Substitutions in a minibinder against Halolamina 2'-5' RNA ligase

The target was the 2'-5' RNA ligase from Halolamina.

Target sequence, possibly a single domain: MNLRVPPAVERLADRLHPKLTPFEQVRGRHTLVVKRIEADTWQRGGGGVRERLRRILDGTKPFPVRIDGVDYFADPPDGRGPVVYLSVESEGIRQLHRRLCREFPVVDDLEGENYVPHVTLARGGSVADAERVAETAIDPVEWTAERALTWDREHREAVDRFRLRG

Starting minibinder: MSEYEKKILSLGNSPALSEETRQGFKDAWNDAKEKEGLDTPEGGKLLAKGIRATRPNIKDPDELKAFRKLYAAIQRYRQKLRQ

Folding the sequences together gives this model.
Amino acid sequence: MNLRVPPAVERLADRLHPKLTPFEQVRGRHTLVVKRIEADTWQRGGGGVRERLRRILDGTKPFPVRIDGVDYFADPPDGRGPVVYLSVESEGIRQLHRRLCREFPVVDDLEGENYVPHVTLARGGSVADAERVAETAIDPVEWTAERALTWDREHREAVDRFRLRG
Amino acid sequence: MSEYEKKILSLGNSPALSEETRQGFKDAWNDAKEKEGLDTPEGGKLLAKGIRATRPNIKDPDELKAFRKLYAAIQRYRQKLRQ
């Protein structure tokens, strides 16, 4: 379950793109993951998963989100590293993540107390290249999170759309 | 010392971390403190960099869980420093 990233975040990623060319994979589409809900949870829960997400998100007030820098994960748990990312600061996203962890299975090493909100830019390459990109100063990007979505990885499309109402 | 620094110290001294990792944390902490001060964005960055250097040598799953808690706490602290 993801937050929608605004056009300003996509423009920021585009400005960084020339520095990302040394990496093996560069994201052309950016996501901000709030909670991972695995395929078997969807299969067991069916429409019940959607109804729980809607209930939680209908009860969630829109909240501020800020991109406050560039950083990297040297050795991510879920694939080839290093991963270069936009650092996300938001108390609202952390509170929402915690609420979702009470309703859905917690992914070890990635979620709960280990949750680091971020927008992936690129992955695969050298730590030296990742460090060089992370030294880039950026102007902060701020917005209010008002919409969330679920993503179908097989068909590469948004499946469910939600509004944060509060 | 702030609550964030107290939490980082507690996690960095966890018995679930190997002696090598705990020493690497101590070295990174002292280096960041001496060079930039731990209450600056630059000091926080040095601390994170020093801790990243210990990750490749961690093979034990329980140690890895402890390391990830430490790393997440450091990253949250760094975000507070940039506010």

All structures and binding outcomes described here came from computation, with no experimental measurement behind them.

Binding with P56->L, in a binder loop, was predicted to worsen. The proline had no lasting contact with the target, yet with leucine the binder could not be placed reliably. Lost contacts at this position therefore did not explain the result, and the starting design remained the baseline.

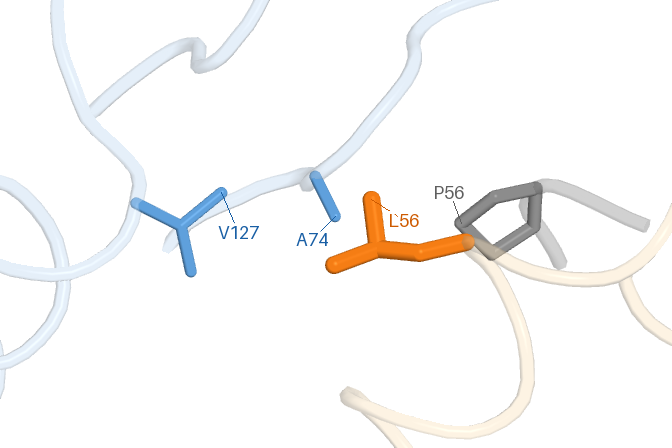
P56->L is shown with the old side chain in gray, the new one in orange, and target A74 and V127 in blue. Each close-up shows one of several predicted models, with close polar atoms joined by dashes; a bond that most other predictions lack is treated as absent in the text.

R68->W with A72->V, both in binder helix 4, probably improved binding greatly, according to the predictions. The arginine had rested against target P77 and D109. Tryptophan spread across target F73, P76, P77 and N114 and hydrogen-bonded to the backbone of target D109. Valine kept alanine's contact with target N114 and added target V116. A broad indole ring suits a surface of phenylalanine and prolines, so better nonpolar packing was a plausible cause, although neither substitution was tested alone. Both entered the baseline.

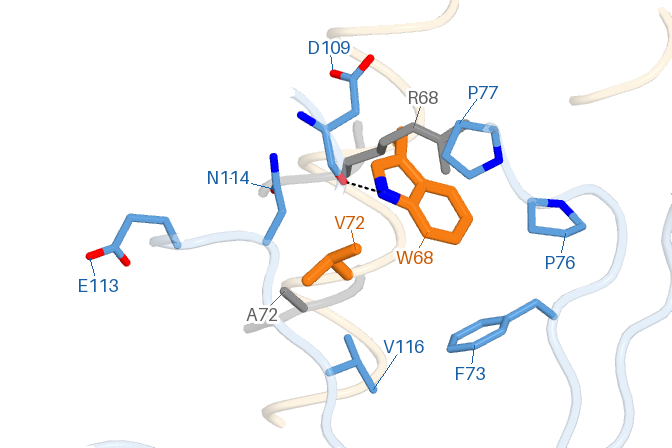
R68->W and A72->V are shown with target F73, P76, P77, D109, N114 and V116.

Under K45->R in helix 3 and R82->Y in helix 4, predicted affinity went down sharply. Binder K45 had formed salt bridges with target E131 and E135, while R82 had paired with target D68 and hydrogen-bonded to target S87. The variant gave no dependable bound structure. Arginine preserves lysine's charge and tyrosine cannot form a salt bridge, which made position 82 the likelier cause. Neither substitution was kept.

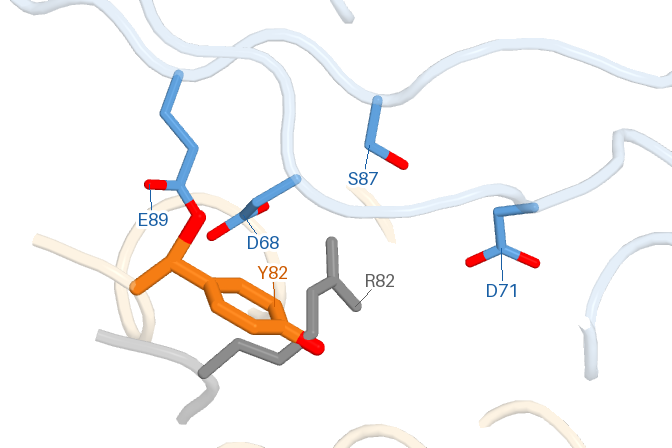
R82->Y is shown with target D68, D71, S87 and E89.

The Y71->M change in helix 4 helped modelled binding by a large margin. The tyrosine had lain against target F73 and hydrogen-bonded to the backbone of target Y72, whereas methionine made no consistent contact. Nearby, binder Q75 gave up hydrogen bonds to target D71 and Y85 and settled against target V116. These contacts did not readily explain the gain, though a slimmer, flexible side chain may have let the helix seat better. M71 joined the baseline.

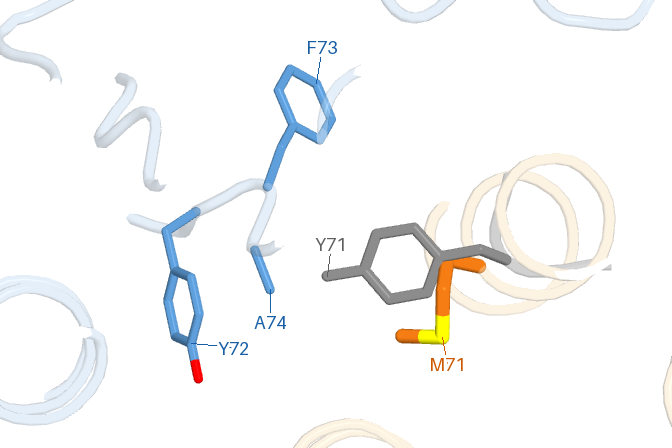
Y71->M is shown with target Y72, F73 and A74.

With L64->K and Q75->N, both in helix 4, computed affinity held about level. Lysine turned a glancing contact with target D75 into a salt bridge, and the shorter asparagine exchanged packing against target V116 for a hydrogen bond to target Y85. The effects may have cancelled, or each may have been small. The baseline was unchanged.

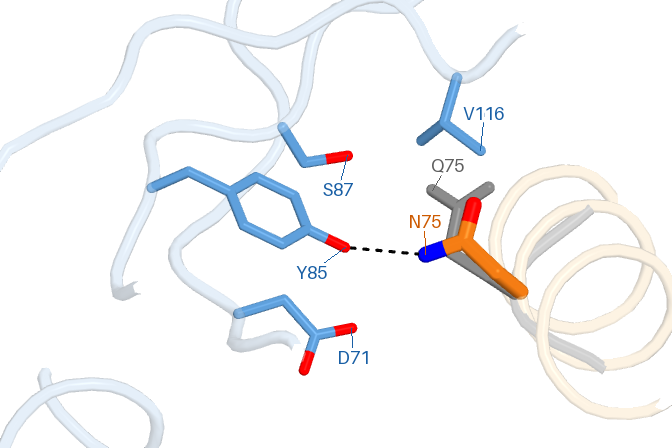
Q75->N is shown with target D71, Y85, S87 and V116.

Modeling suggested that, when P56->L was tried on the current baseline, the binder lost affinity for the target. The loop proline had only grazed target D75, and leucine found no regular partner. So faint a contact explained little, although proline's rigidity may have helped shape the loop in this setting. The variant was dropped.

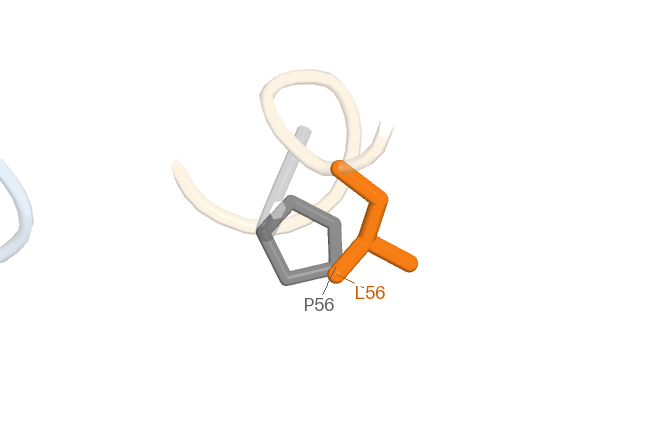
P56->L is shown with no target residue near enough to be drawn.

Binding with K45->R and Q75->N was predicted to worsen. Lysine had brushed target E131 and E135, and arginine brushed only the latter. Asparagine again traded target V116 for a hydrogen bond to target Y85. Elsewhere, binder R52 gained a salt bridge to target E131, and binder Q79 lost its packing against target E89. The new polar contacts perhaps did not repay the lost packing, and the baseline stood.

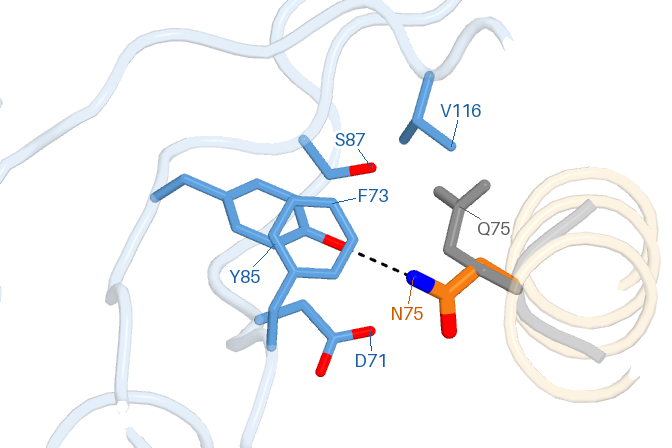
Q75->N is shown with target D71, F73, Y85, S87 and V116.

K49->R in helix 3, with K69->G and R76->V in helix 4, probably impaired binding severely, as modelled. R49 strengthened a marginal contact into a salt bridge with target E131, while glycine removed a faint touch on target N114. Binder R76 had paired with target E91 and lain along target R94 despite their like charges; valine only skimmed target R94, E113, Y115 and V116. Binder Q79 and Q83 also lost contacts around target S87 and E89. Both the thinning of this polar network and glycine's tendency to loosen helices could have contributed. All three were discarded.

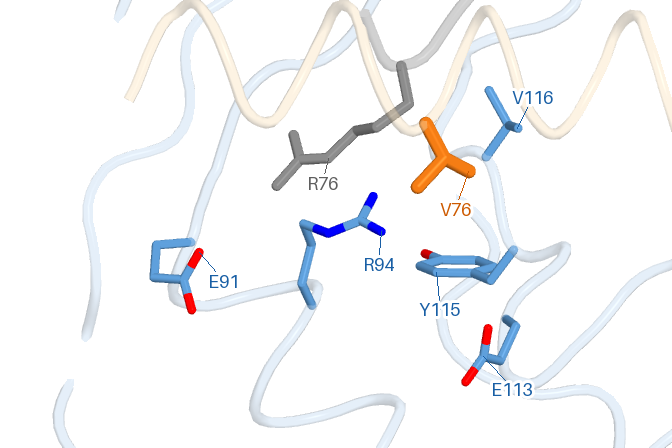
R76->V is shown with target E91, R94, E113, Y115 and V116.

Under R52->G and T54->V in helix 3, together with R76->A, expected affinity went down steeply. Binder R52 had formed a salt bridge with target D71 and met target Y72 through packing and a backbone hydrogen bond. Glycine left only a slight contact with target A74, and position 54 engaged the target in neither form. Alanine at 76 sat against target N114 in place of target E91 and R94. The binder shifted, and its W68 lost the hydrogen bond to target D109. Removing two long, charged side chains plausibly unseated it, and the variant was set aside.

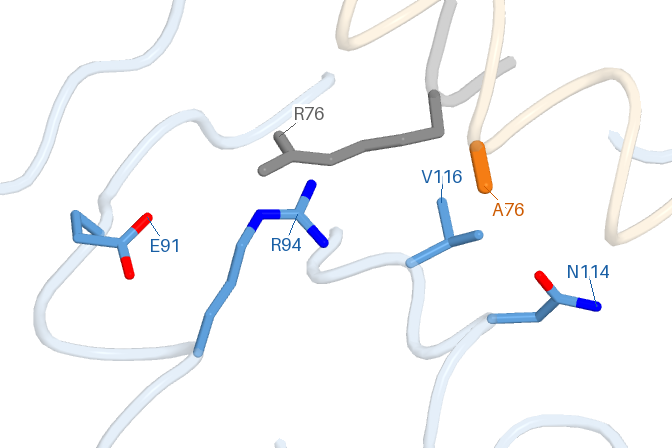
R76->A is shown with target E91, R94, N114 and V116.

The R55->Q change in the binder loop was roughly neutral for predicted binding. Arginine had formed a salt bridge with target D75 in the starting design but hardly reached it in this baseline. Glutamine only grazed target A74 and D75, so the charge apparently contributed little. The baseline kept R55.

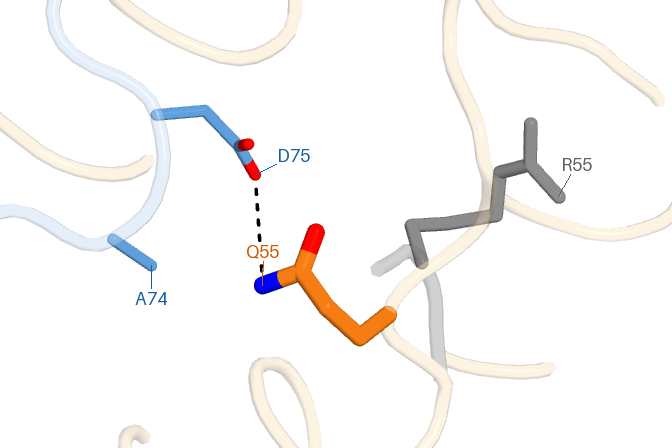
R55->Q is shown with target A74 and D75.

After K45->R and R55->Q together, computed affinity held about steady. Before and after, position 45 lightly touched target E131 and E135, and position 55 target D75. This tolerance suggested that the earlier losses involving K45->R owed more to the accompanying substitutions. Neither was adopted.

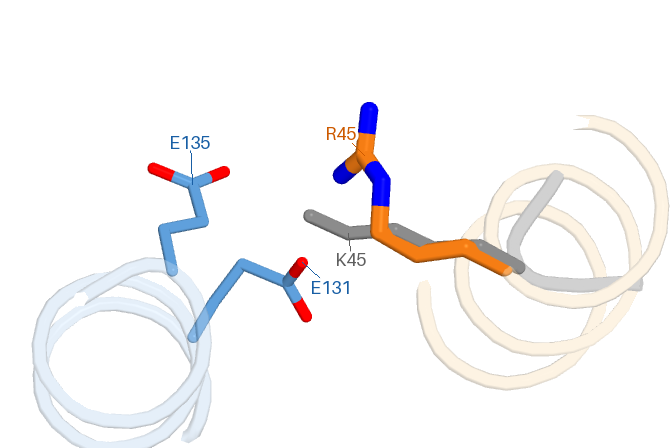
K45->R is shown with target E131 and E135.

Modeling suggested that, upon R52->Y, P56->L and L64->K, the binder gained affinity for the target. Tyrosine gave up arginine's salt bridge to target D71 but lay across target Y72, F73 and A74, with its backbone hydrogen bond going to target A74 instead of Y72. Binder M71 and Q75 also closed onto target F73, the glutamine leaving target V116. L56 merely brushed target A74, and K64 target D75. Fuller enclosure of the target's aromatic patch seemed the best explanation, but tyrosine was never tested alone. All three entered the baseline, including the leucine that had been unfavorable by itself.

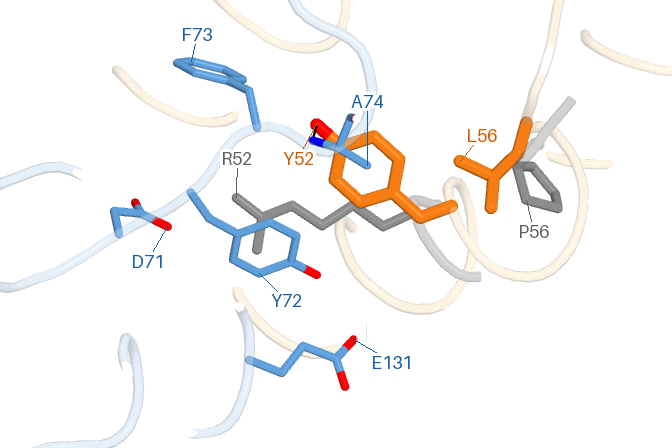
R52->Y and P56->L are shown with target D71, Y72, F73, A74 and E131.

Binding with Q23->K in helix 2 and R55->Q was predicted to hold about level. Position 23 had no stable target contact in either form. Q55 gained packing and a backbone hydrogen bond at target D75, where arginine had made no lasting contact. Meanwhile binder Y52 left target F73 and moved its hydrogen bond from target A74 to Y72, possibly offsetting that gain. The baseline stayed as it was.

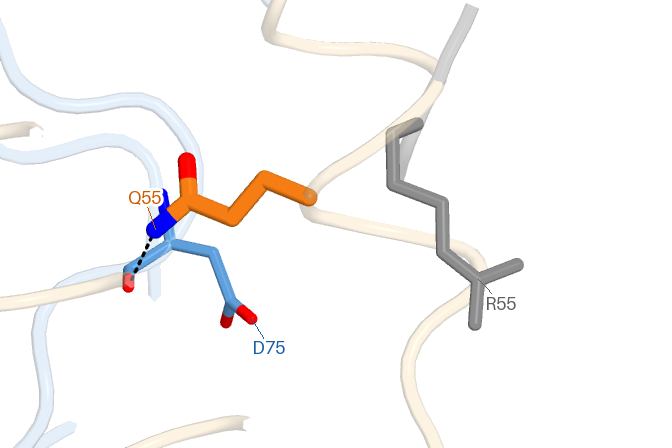
R55->Q is shown with target D75.

V72->L in helix 4 probably impaired binding heavily, by the computed estimate. Valine had fitted against target N114 and V116, whereas leucine reached target F73, L110 and N114. Binder M71 lost target F73, and binder R76 and Q79 both lost target E89. The longer side chain seemed to crowd the site and disturb its neighbors, outweighing additions such as a salt bridge from binder K64 to target D75. Valine was retained.

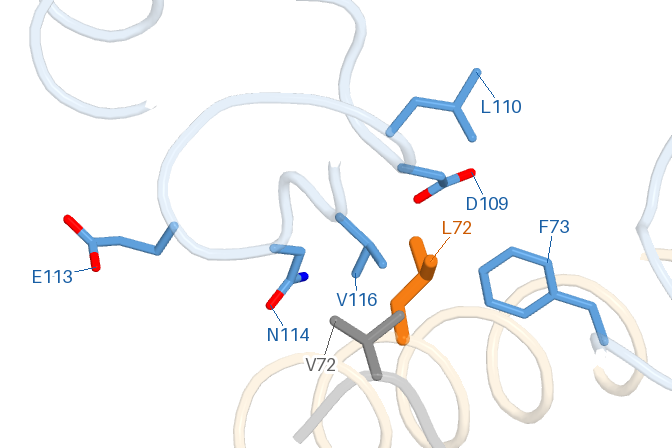
V72->L is shown with target F73, L110, N114 and V116.

Under Q75->F in helix 4, predicted affinity went down. Phenylalanine kept glutamine's contact with target F73 and added target Y85 and V116, but binder R76 lost its salt bridge to target E89. The rigid ring may have gained its packing at the expense of the adjacent polar contact. The baseline kept glutamine.

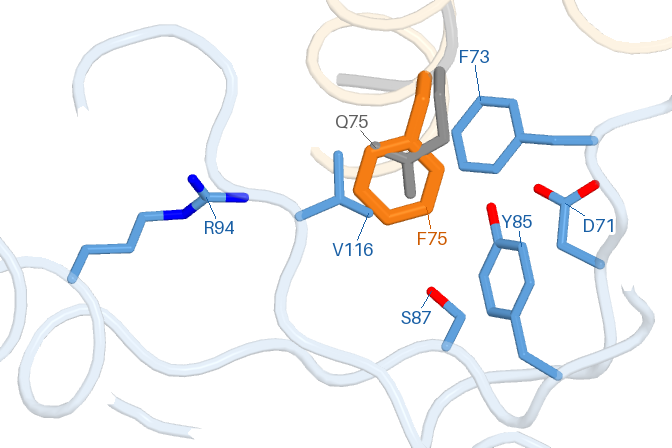
Q75->F is shown with target F73, Y85, R94 and V116.

The combined W68->Y, V72->H and R78->K change in helix 4 hurt modelled binding badly. Tyrosine still covered target F73, P76 and P77 and reached target L110, but lost tryptophan's packing and hydrogen bond at target D109. Histidine met target F73, L110 and V116 and hydrogen-bonded to the backbone of target N114. Lysine preserved the salt bridge to target D71. Binder K65 lost its pairing with target D108, and, as with leucine at 72, binder M71 lost target F73. Crowding at 72 and a smaller ring at 68 were both plausible causes, and none of the three was kept.

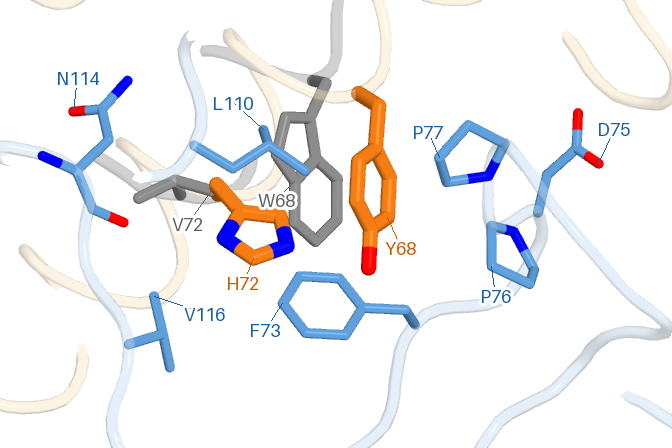
W68->Y and V72->H are shown with target F73, P76, P77, L110, N114 and V116.

The best design overall carried R52->Y, P56->L, L64->K, R68->W, Y71->M and A72->V. It was predicted to bind far better than the starting design, with a confidently modelled interface.

Final sequence: MSEYEKKILSLGNSPALSEETRQGFKDAWNDAKEKEGLDTPEGGKLLAKGIYATRLNIKDPDEKKAFWKLMVAIQRYRQKLRQ

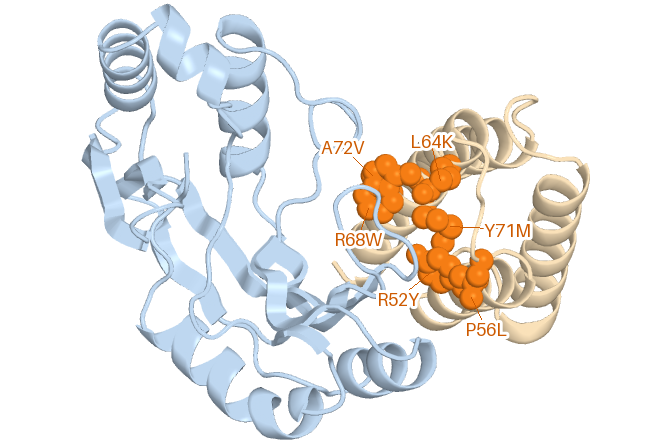
The whole final complex is shown with the target in pale blue, the binder in pale orange, and side chains that differ from the start as orange spheres.

The predictions favored a binder that surrounded target F73 and the nearby prolines with closely fitted side chains. On the binder, that meant tryptophan at 68, compact valine at 72, flexible methionine at 71, tyrosine at 52 and glutamine at 75, with both aromatic residues also hydrogen-bonding to the target backbone. Of the substitutions carried forward, only methionine showed its benefit in isolation.

Around this core, the favored designs met the target's acidic surface with positive and polar residues: binder K65 at target D108 and D109, R76 at target E89, R78 at target D71, R82 at target D68, and Q79 hydrogen-bonding around target S87. Binder position 55 tolerated glutamine with no clear gain. The predictions argued against larger residues at 72, phenylalanine at 75 and leucine at 56 on its own, and against combinations that stripped arginine from 76 or 82 or put glycine into the interface helices.